# Mutating a minibinder against a nuclear transport factor 2 family protein

The target is a nuclear transport factor 2 family protein from Bacteroidota.

Target sequence: MRTFPKLLFLTLIFGLVMYSCDKKSNSKEHTEEKIVEFDVNDAKSKIQQLTKRFTEAHISKDTSFLNNIFTEDARVLPPNSEIVTGRKAISQLNTDWVNYGIYEFKELTTSFYGNQDYLIDEGTYYLRYGEENTIDKGKYINIWKNVNGEWKLYSNIWNTNLPIESINLE

Starting binder: ELSDLERRREEFEALFKAELRREFRGGEDSSEEEDEALLQAFLKNPRNRQLFERGFFDYYMYSKR

Predicted complex (target, then binder):
């Protein structure tokens, strides 16, 4: 414990100590603000927003958005087809989709996981398209890749729930 | 002039009619009227129509041009 002479110096030194402590505290606060742990729930919200924009862009025919949401080296894995690789080939596919006429498109996440580099969105889809108003329902896996702080679609695979049944000409 | 979509649909219909002939008539020669009648009989069933329209969607999107 400090003596009475230290108490008088404490009044003047307290001002200096308070000033020094404030400088140190401020320095530490600025340093620690740059370290942020990955929050998968926040990332899920961001991916669901991107997914809503992705499905809406098919309806609104926004090919600029559709072409740019994919990575340069993205892979689309359609049913009954070879893999479609790269933004150039995928951009043609996006054009074909919007030109076909997509009237409803929804994707609903059922499982979501990953890390700061890759996020996996597994879920179900609903589509209504074409002049016959054809309805298709199925399931998908989307892999999102972090490209310089921006989430882009790296891999997209899906297939229909439509059962194959015996054909009858009745 | 037919649009690209309409042209591709006619192509797909021709392929589909050939498969129907194979499945239900042993692949024997038939007239266009017979092929069309078989297709329309097939399409009367709503599930068959869904299979057809789904197949055309895939054909249009993913077959070579």
């Amino acid at each position: 414990m400090r003596t009475f002479p230290k108490l008088l110096f404490l009044t003047l030194i307290f001002g200096l100590v308070m000033y020094s402590c404030d400088k140190k505290s401020n320095s530490k606060e600025h340093t620690e603000e740059k370290i942020v742990e990955f929050d998968v729930n926040d990332a899920k919200s961001k991916i669901q927003q991107l997914t809503k924009r992705f499905t809406e862009a098919h309806i609104s025919k926004d090919t600029s958005f559709l072409n740019n949401i994919f990575t340069e080296d993205a892979r689309v894995l359609p049913p009954n087809s070879e893999i479609v690789t790269g933004r150039k080939a995928i951009s043609q596919l996006n054009t074909d989709w919007v030109n076909y006429g997509i009237y409803e498109f929804k994707e609903l996440t059922t499982s979501f996981y990953g890390n700061q580099d890759y996020l996996i969105d597994e879920g179900t889809y609903y589509l209504r398209y074409g002049e016959e108003n054809t309805i298709d329902k199925g399931k998908y896996i989307n892999i999102w890749k972090n490209v310089n702080g921006e989430w882009k679609l790296y891999s997209n695979i899906w297939n229909t729930n439509l059962p194959i049944e015996s054909i009858n000409l009745e | 002039e037919l649009s690209d979509l309409e042209r591709r649909r006619e192509e797909f219909e021709a392929l589909f009619k050939a498969e129907l002939r194979r499945e239900f008539r042993g692949g024997e020669d038939s007239s266009e009227e017979e092929d069309e009648a078989l297709l329309q009989a097939f399409l009367k069933n709503p599930r068959n129509r869904q299979l057809f329209e789904r197949g055309f969607f895939d054909y249009y999107m993913y077959s070579k041009r």

All structures and outcomes here are computed predictions, and none has been measured.

## Variant 1: A41→R + R54→I

What happens if binder helix 2 gains an arginine while helix 3 loses one?

Prediction: This variant ranks far better and becomes the parent sequence. R41 rests against target L169, which alanine only grazed. Position 54 moves from target L162 to D136, and binder R65 loses its salt bridge to target D96. The longer reach at 41 may help, but neither mutation is tested alone.

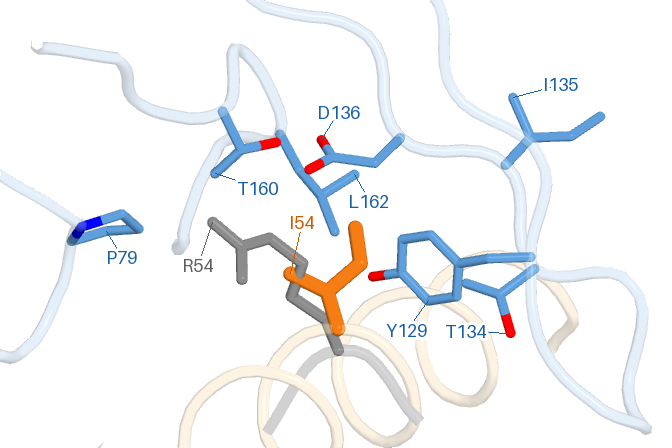
R54→I, with the old side chain gray, the new one orange, and target residues including D136 and L162 blue. The close-ups each come from a single predicted structure, whose polar contacts are dashed; some don't hold up in repeat predictions, and the text doesn't count them.

## Variant 2: L5→F + L51→P

Can phenylalanine and proline replace these helical leucines?

Prediction: The pair ranks worse. F5 still meets target Y100, while P51 keeps target L162 but loses I167. Proline lacks a backbone NH and may also disturb helix 3.

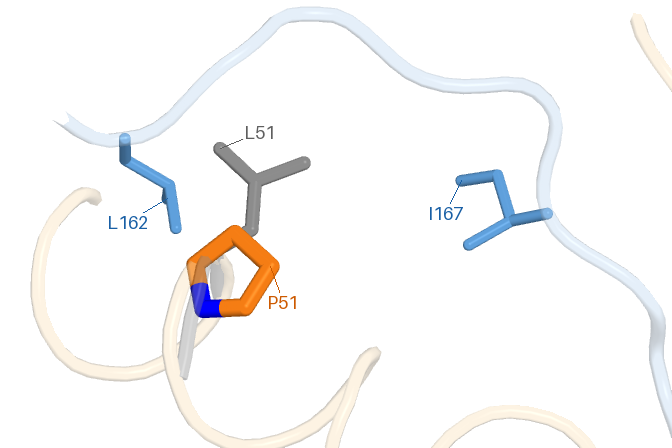
L51→P beside target L162 and I167.

## Variant 3: R41→A + E53→Q + F56→Y + F57→L

What if alanine returns at 41 while helix 3 changes its charge and aromatics?

Prediction: Expected binding is greatly reduced, with no reliable placement on the target. Shortening R41 and removing the F57 ring from target W97, Y100 and Y129 may outweigh any relief of repulsion between binder E53 and target E132.

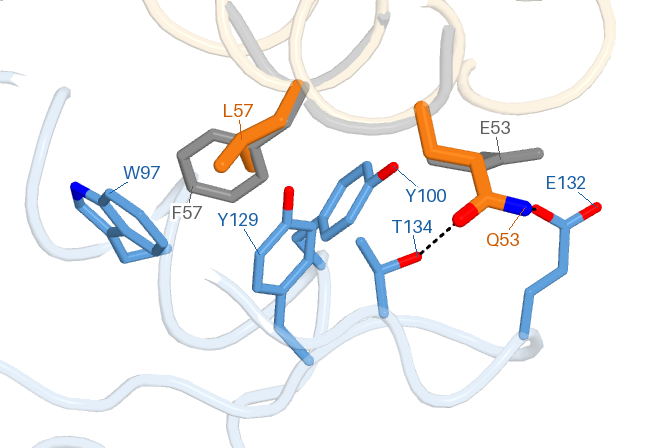
E53→Q + F57→L near target W97, Y100, Y129 and E132.

## Variant 4: F24→W + N48→G + Q50→K + E53→Y

How do larger aromatics combine with replacing the amides at 48 and 50?

Prediction: The variant ranks far worse, and its binding geometry is uncertain. In the parent sequence, N48 and Q50 hydrogen-bond to the target backbone at N168 and I135. Glycine has no side chain to do this and may loosen helix 3.

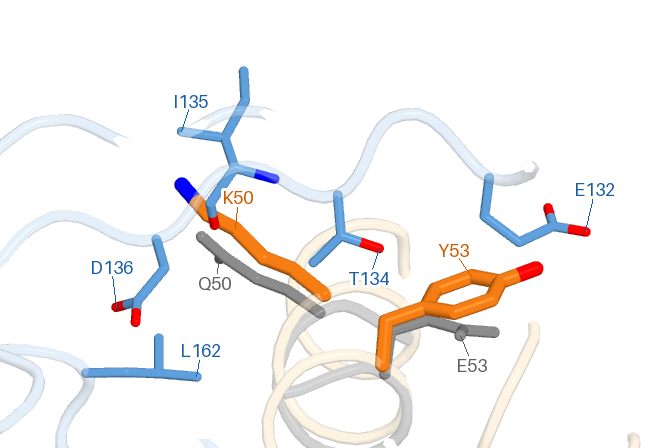
Q50→K + E53→Y overlaid on the parent pose, near target E132, T134 and I135.

## Variant 5: L5→S + R47→A + Q50→I + Y60→F

Suppose helix 1 becomes more polar and helix 3 less so?

Prediction: This is expected to be a much weaker binder, with no dependable pose. Possible costs include L5's contact with target Y100, R47's with target L162 and S166, and Q50's hydrogen bond.

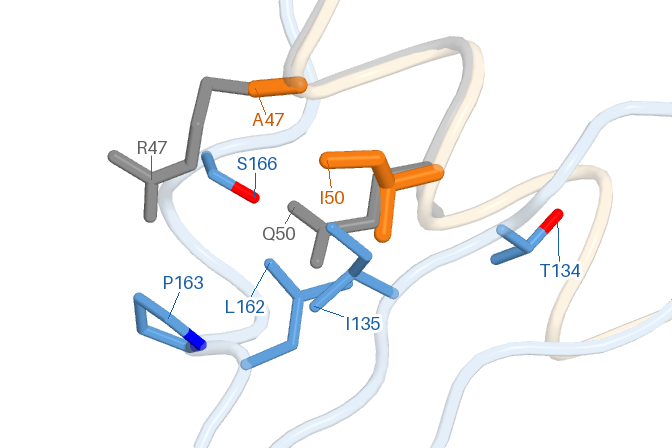
Q50→I + R47→A near target I135, L162 and S166.

## Variant 6: M61→V + Y62→F

What follows from trimming side chains at the end of helix 3?

Prediction: Modelled binding is reduced. V61 trades target Y100 for L93. F62 gains target W158 but loses S81 and the hydrogen bond to W97. Binder D58 also loses its bond to target N80, so the new packing may not repay the polar losses.

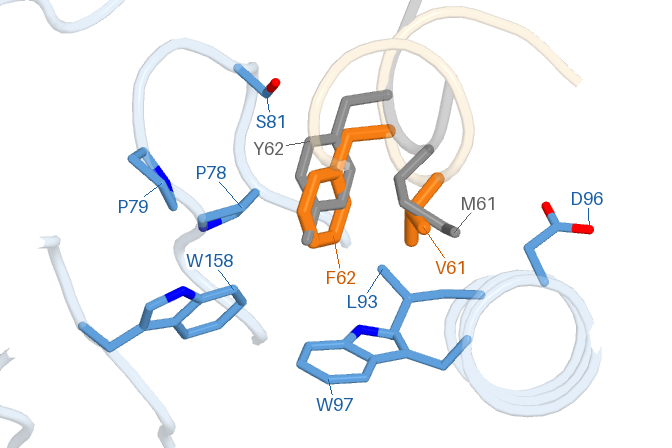
M61→V + Y62→F among target L93, W97 and W158.

## Variant 7: N45→S + M61→V

How does that valine fare alongside a loop serine?

Prediction: The pair is predicted to be very damaging, and the complex is poorly defined. M61 had lain against target D96, W97 and Y100, whereas N45 only brushed target N168. These contacts do not explain so large a drop.

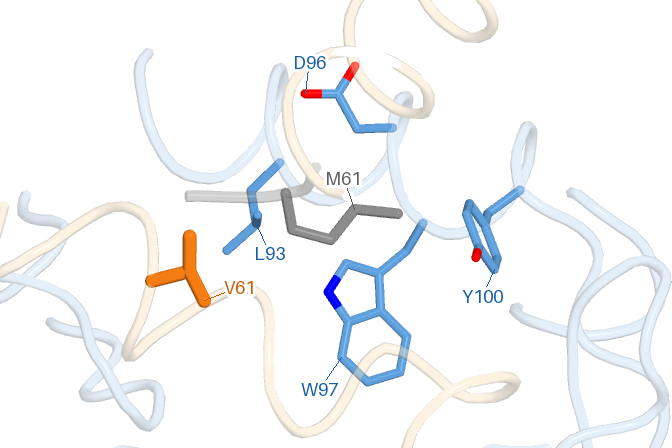
M61→V overlaid on the parent pose, near target D96, W97 and Y100.

## Variant 8: D58→I + Y62→T

Do branched side chains suit positions 58 and 62?

Prediction: This variant ranks worse. I58 exchanges a hydrogen bond to target N80 for contact with P79. T62 keeps target P78 and S81 but no longer reaches L93 or W97, suggesting that this site prefers a large ring.

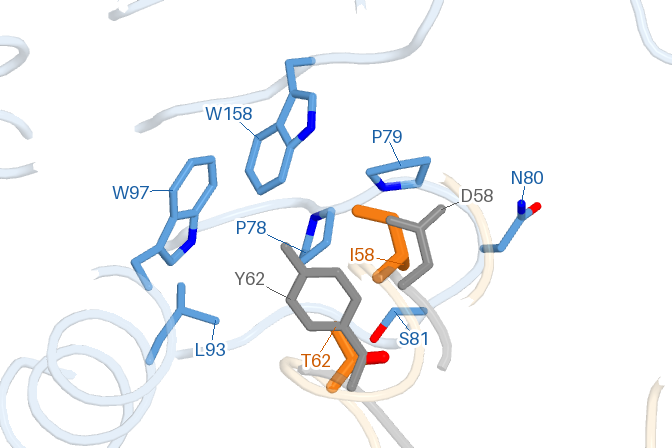
D58→I + Y62→T beside target P78, P79, N80 and S81.

## Variant 9: D58→N + Y62→F

What about gentler mutations at the same positions?

Prediction: They are predicted to be tolerated, ranking about level, and variant 1 remains the parent sequence. Hydrogen bonds to target N80 and W97 disappear, but F62 retains target P78, S81 and L93 and adds W158, which may compensate.

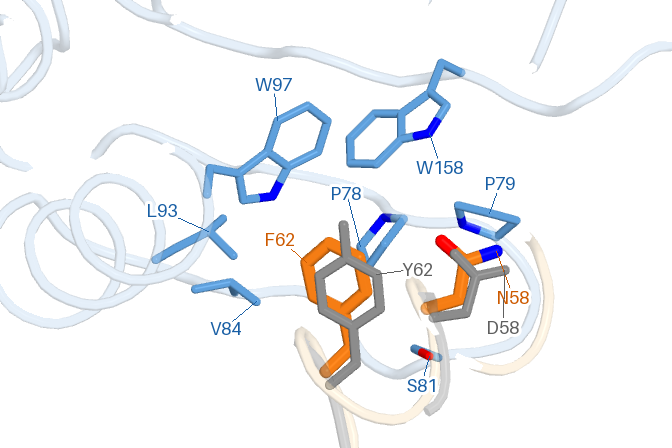
D58→N + Y62→F near target P79, L93 and W158.

## Variant 10: I54→K + F56→L

Can helix 3 take a lysine and give up a ring?

Prediction: A weaker binder is expected. K54 contacts target T160 instead of D136, without forming a salt bridge. L56 scarcely reaches target Y100, and binder D58 loses its bond to target N80. Either loss could contribute.

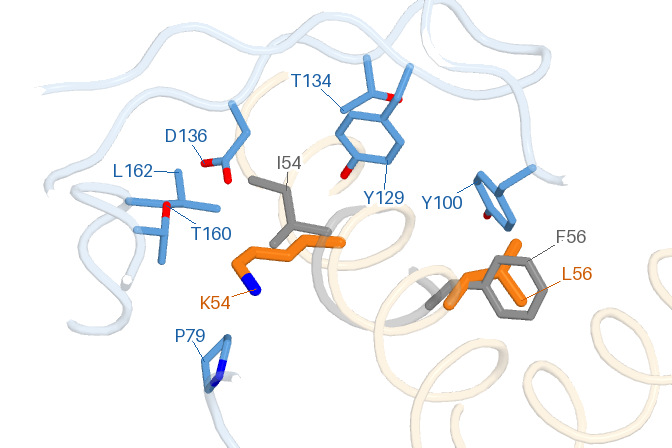
I54→K + F56→L near target Y100, D136 and T160.

## Variant 11: D58→Q + Y59→F + M61→V + Y62→F

What if mutations at 58 and 59 join those of variant 6?

Prediction: The combination ranks worse than the parent sequence. Q58 preserves the bond to target N80, F59 makes no lasting contact, and F62 sits among target P78, L93, W97 and W158. V61 again leaves target Y100, but the contacts offer no clear explanation.

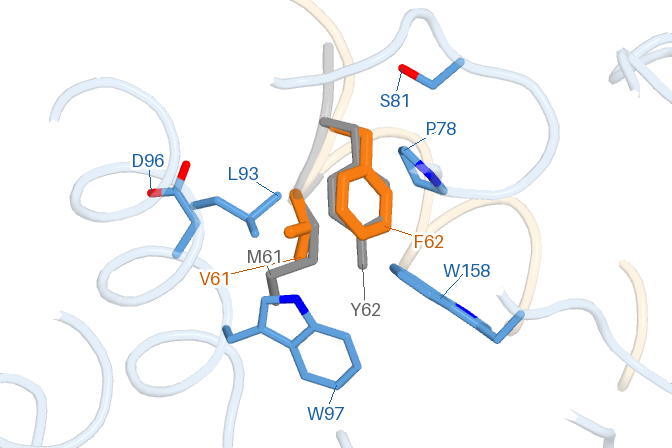
M61→V + Y62→F near target L93, W97 and W158, with the parent binder overlaid on the new pose.

## Variant 12: R41→L + Q50→W + I54→Y + F56→I

How does the interface respond to aromatics at 50 and 54 and aliphatics at 41 and 56?

Prediction: Computed binding is sharply reduced. W50 keeps the bond to target I135, but Y54 only skims the surface. Binder positions 38 and 41 both release target L169, and binder L51 and M61 leave target L162 and Y100, suggesting a widely disturbed fit.

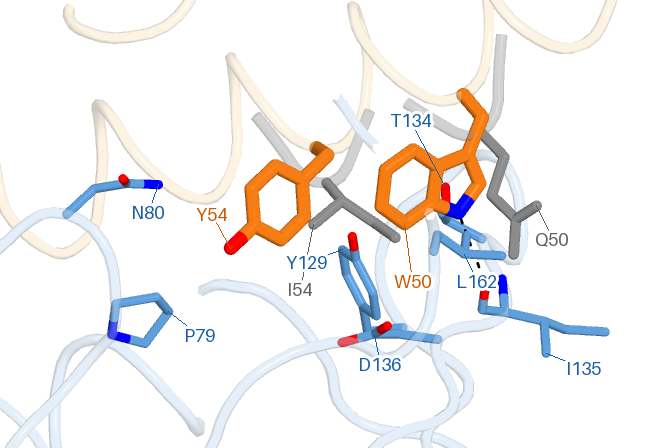
Q50→W + I54→Y near target T134, I135, D136 and L162.

## Variant 13: D58→E + M61→G

What comes of lengthening the acid at 58 and removing the side chain at 61?

Prediction: The variant ranks far worse and cannot be placed with confidence. Glycine probably leaves a gap over target D96 and W97 and destabilizes the helix, though E58 may share responsibility.

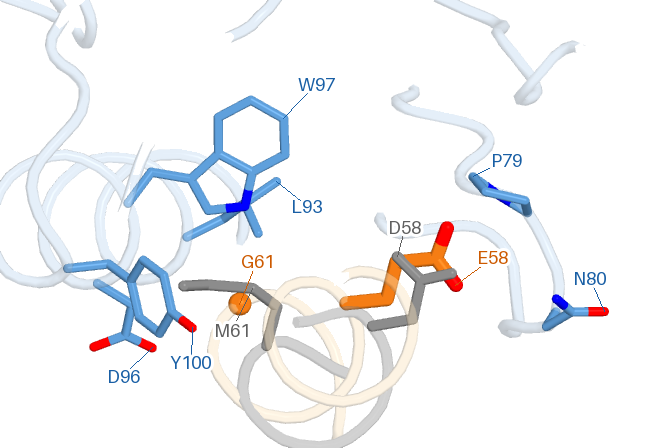
D58→E + M61→G near target N80, D96 and W97.

## Variant 14: I54→R + D58→H + M61→V + Y62→F

What if V61 and F62 come with histidine at 58 and the original arginine at 54?

Prediction: The set is predicted to be advantageous and becomes the parent sequence. R54 lies against target T134 and L162, bonds to the I135 backbone and forms a salt bridge with E165. H58 hydrogen-bonds to the target backbone at P79 and N80, while V61 and F62 cover target L93 and W97. Since the latter two mutations ranked worse on their own, R54 and H58 together appear to make the difference.

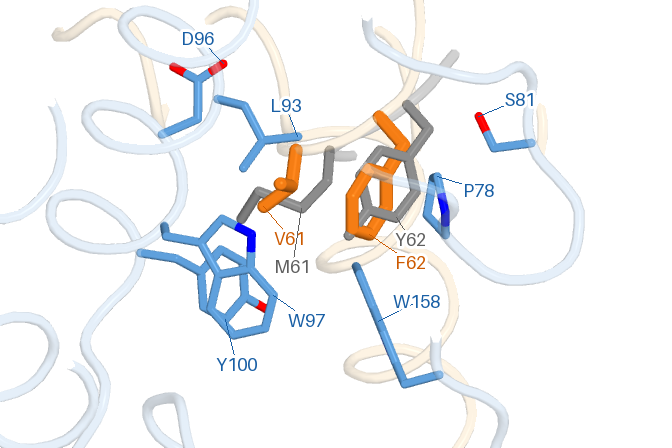
M61→V + Y62→F among target P78, L93, W97 and W158.

## Variant 15: F24→R + F57→Y + F62→V + R65→L

Are these phenylalanines and the terminal arginine replaceable?

Prediction: A far weaker binder is expected, and no trustworthy pose emerges. R24 puts a charge where a ring met target I167 and L169, V62 offers less surface to target W97 and W158, and L65 cannot form a salt bridge with target D96. Any of these may matter.

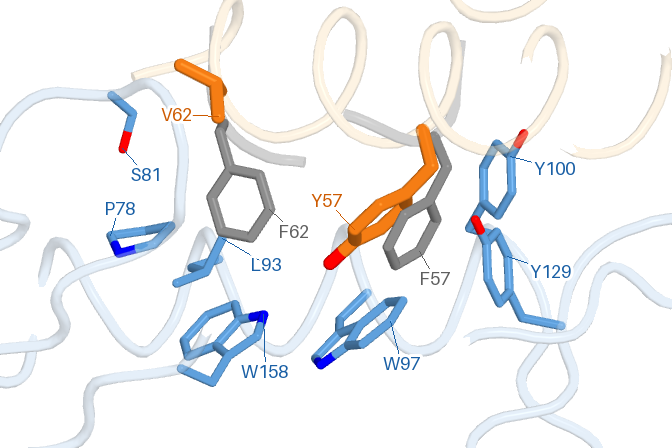
F57→Y + F62→V near target W97, Y100 and W158.

## Variant 16: N48→S + Y60→H

Will smaller polar residues serve at 48 and 60?

Prediction: The pair ranks worse. H60 keeps target D96 and Y100, but S48 loses the bond to target N168's backbone. Binder R41 and N45 also lose their polar links to target E170, suggesting a looser hold on the target's tail.

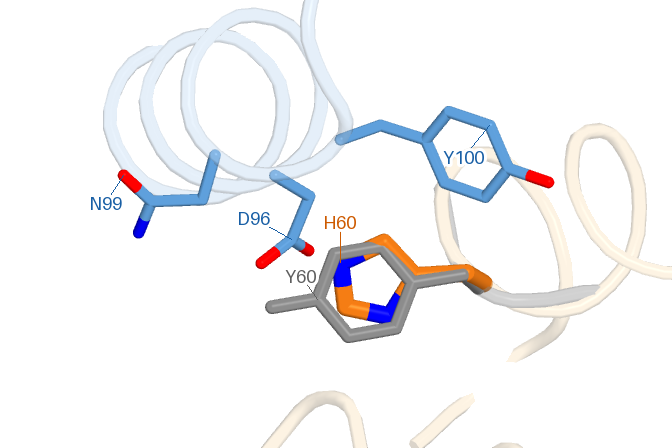
Y60→H beside target D96, N99 and Y100.

## Variant 17: R41→I + Q50→T + R54→W + F57→I

What if hydrophobic residues replace these arginines while 50 and 57 shrink?

Prediction: The mutations are predicted to be severely damaging, leaving the pose in doubt. Likely costs are the salt bridges to target E170 and E165 and the ring contacts with target W97, Y100, I102 and Y129.

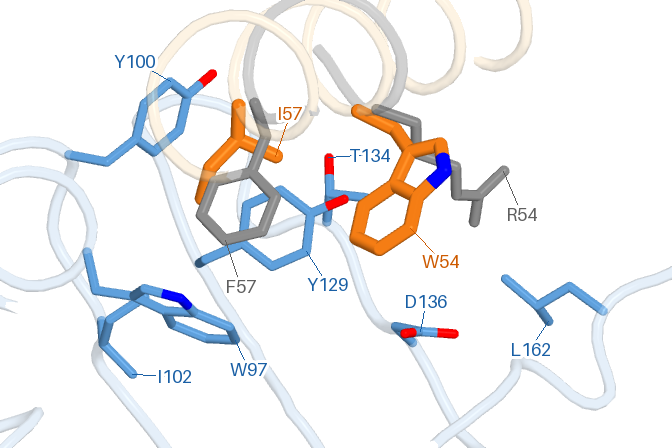
R54→W + F57→I overlaid on the parent pose, near target W97, Y129 and L162.

## Variant 18: R41→E + R47→E + R49→E + F57→L

What does charge reversal do, together with leucine at 57?

Prediction: This variant ranks far worse. Salt bridges to target E170, E165 and E132 vanish, and binder E49 sits beside the like-charged target E132. L57 keeps its aromatic neighbours but loses target I102. Charge is a plausible main cause, although it is not isolated.

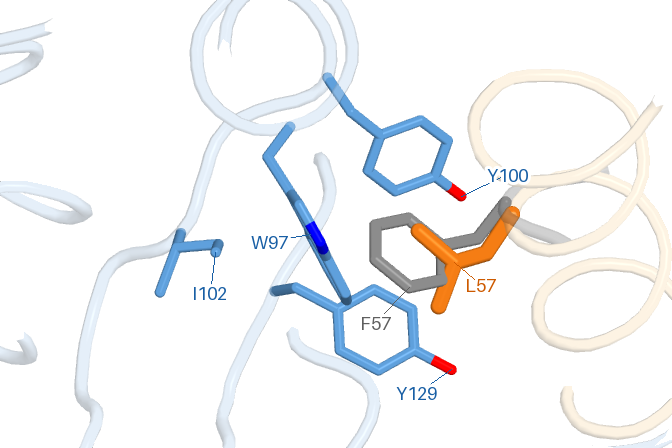
F57→L among target W97, Y100, I102 and Y129.

## The design with A41→R + D58→H + M61→V + Y62→F

Variant 14 is the best overall, ranking far better than the start, with a confidently predicted interface.

Final binder: ELSDLERRREEFEALFKAELRREFRGGEDSSEEEDEALLQRFLKNPRNRQLFERGFFHYYVFSKR

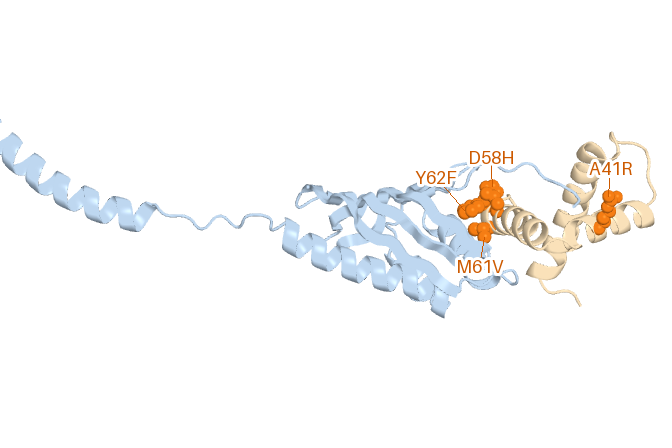
The whole complex, with the target pale blue, the binder pale orange, and side chains that differ from the start as orange spheres.

What does this target want from a binder? The predictions favor a hydrophobic face on helix 3, with F56, F57 and Y60 around target Y100 and an aromatic ring at 62 beside target P78, L93 and W97. Position 61 suits methionine, or valine when accompanied by R54, H58 and F62.

They also favor holding the target's tail, with binder F24, L38, R41 and F42 around target L169. Polar side chains at binder 48, 50 and 58 bond to the target backbone, while arginines at 41, 47, 49, 54 and 65 pair with target acids.

The predictions argue against reversing those charges, putting proline or glycine in helix 3, and removing the rings at 56, 57 or 62. Because every variant combines mutations, each preference at a single position remains an inference.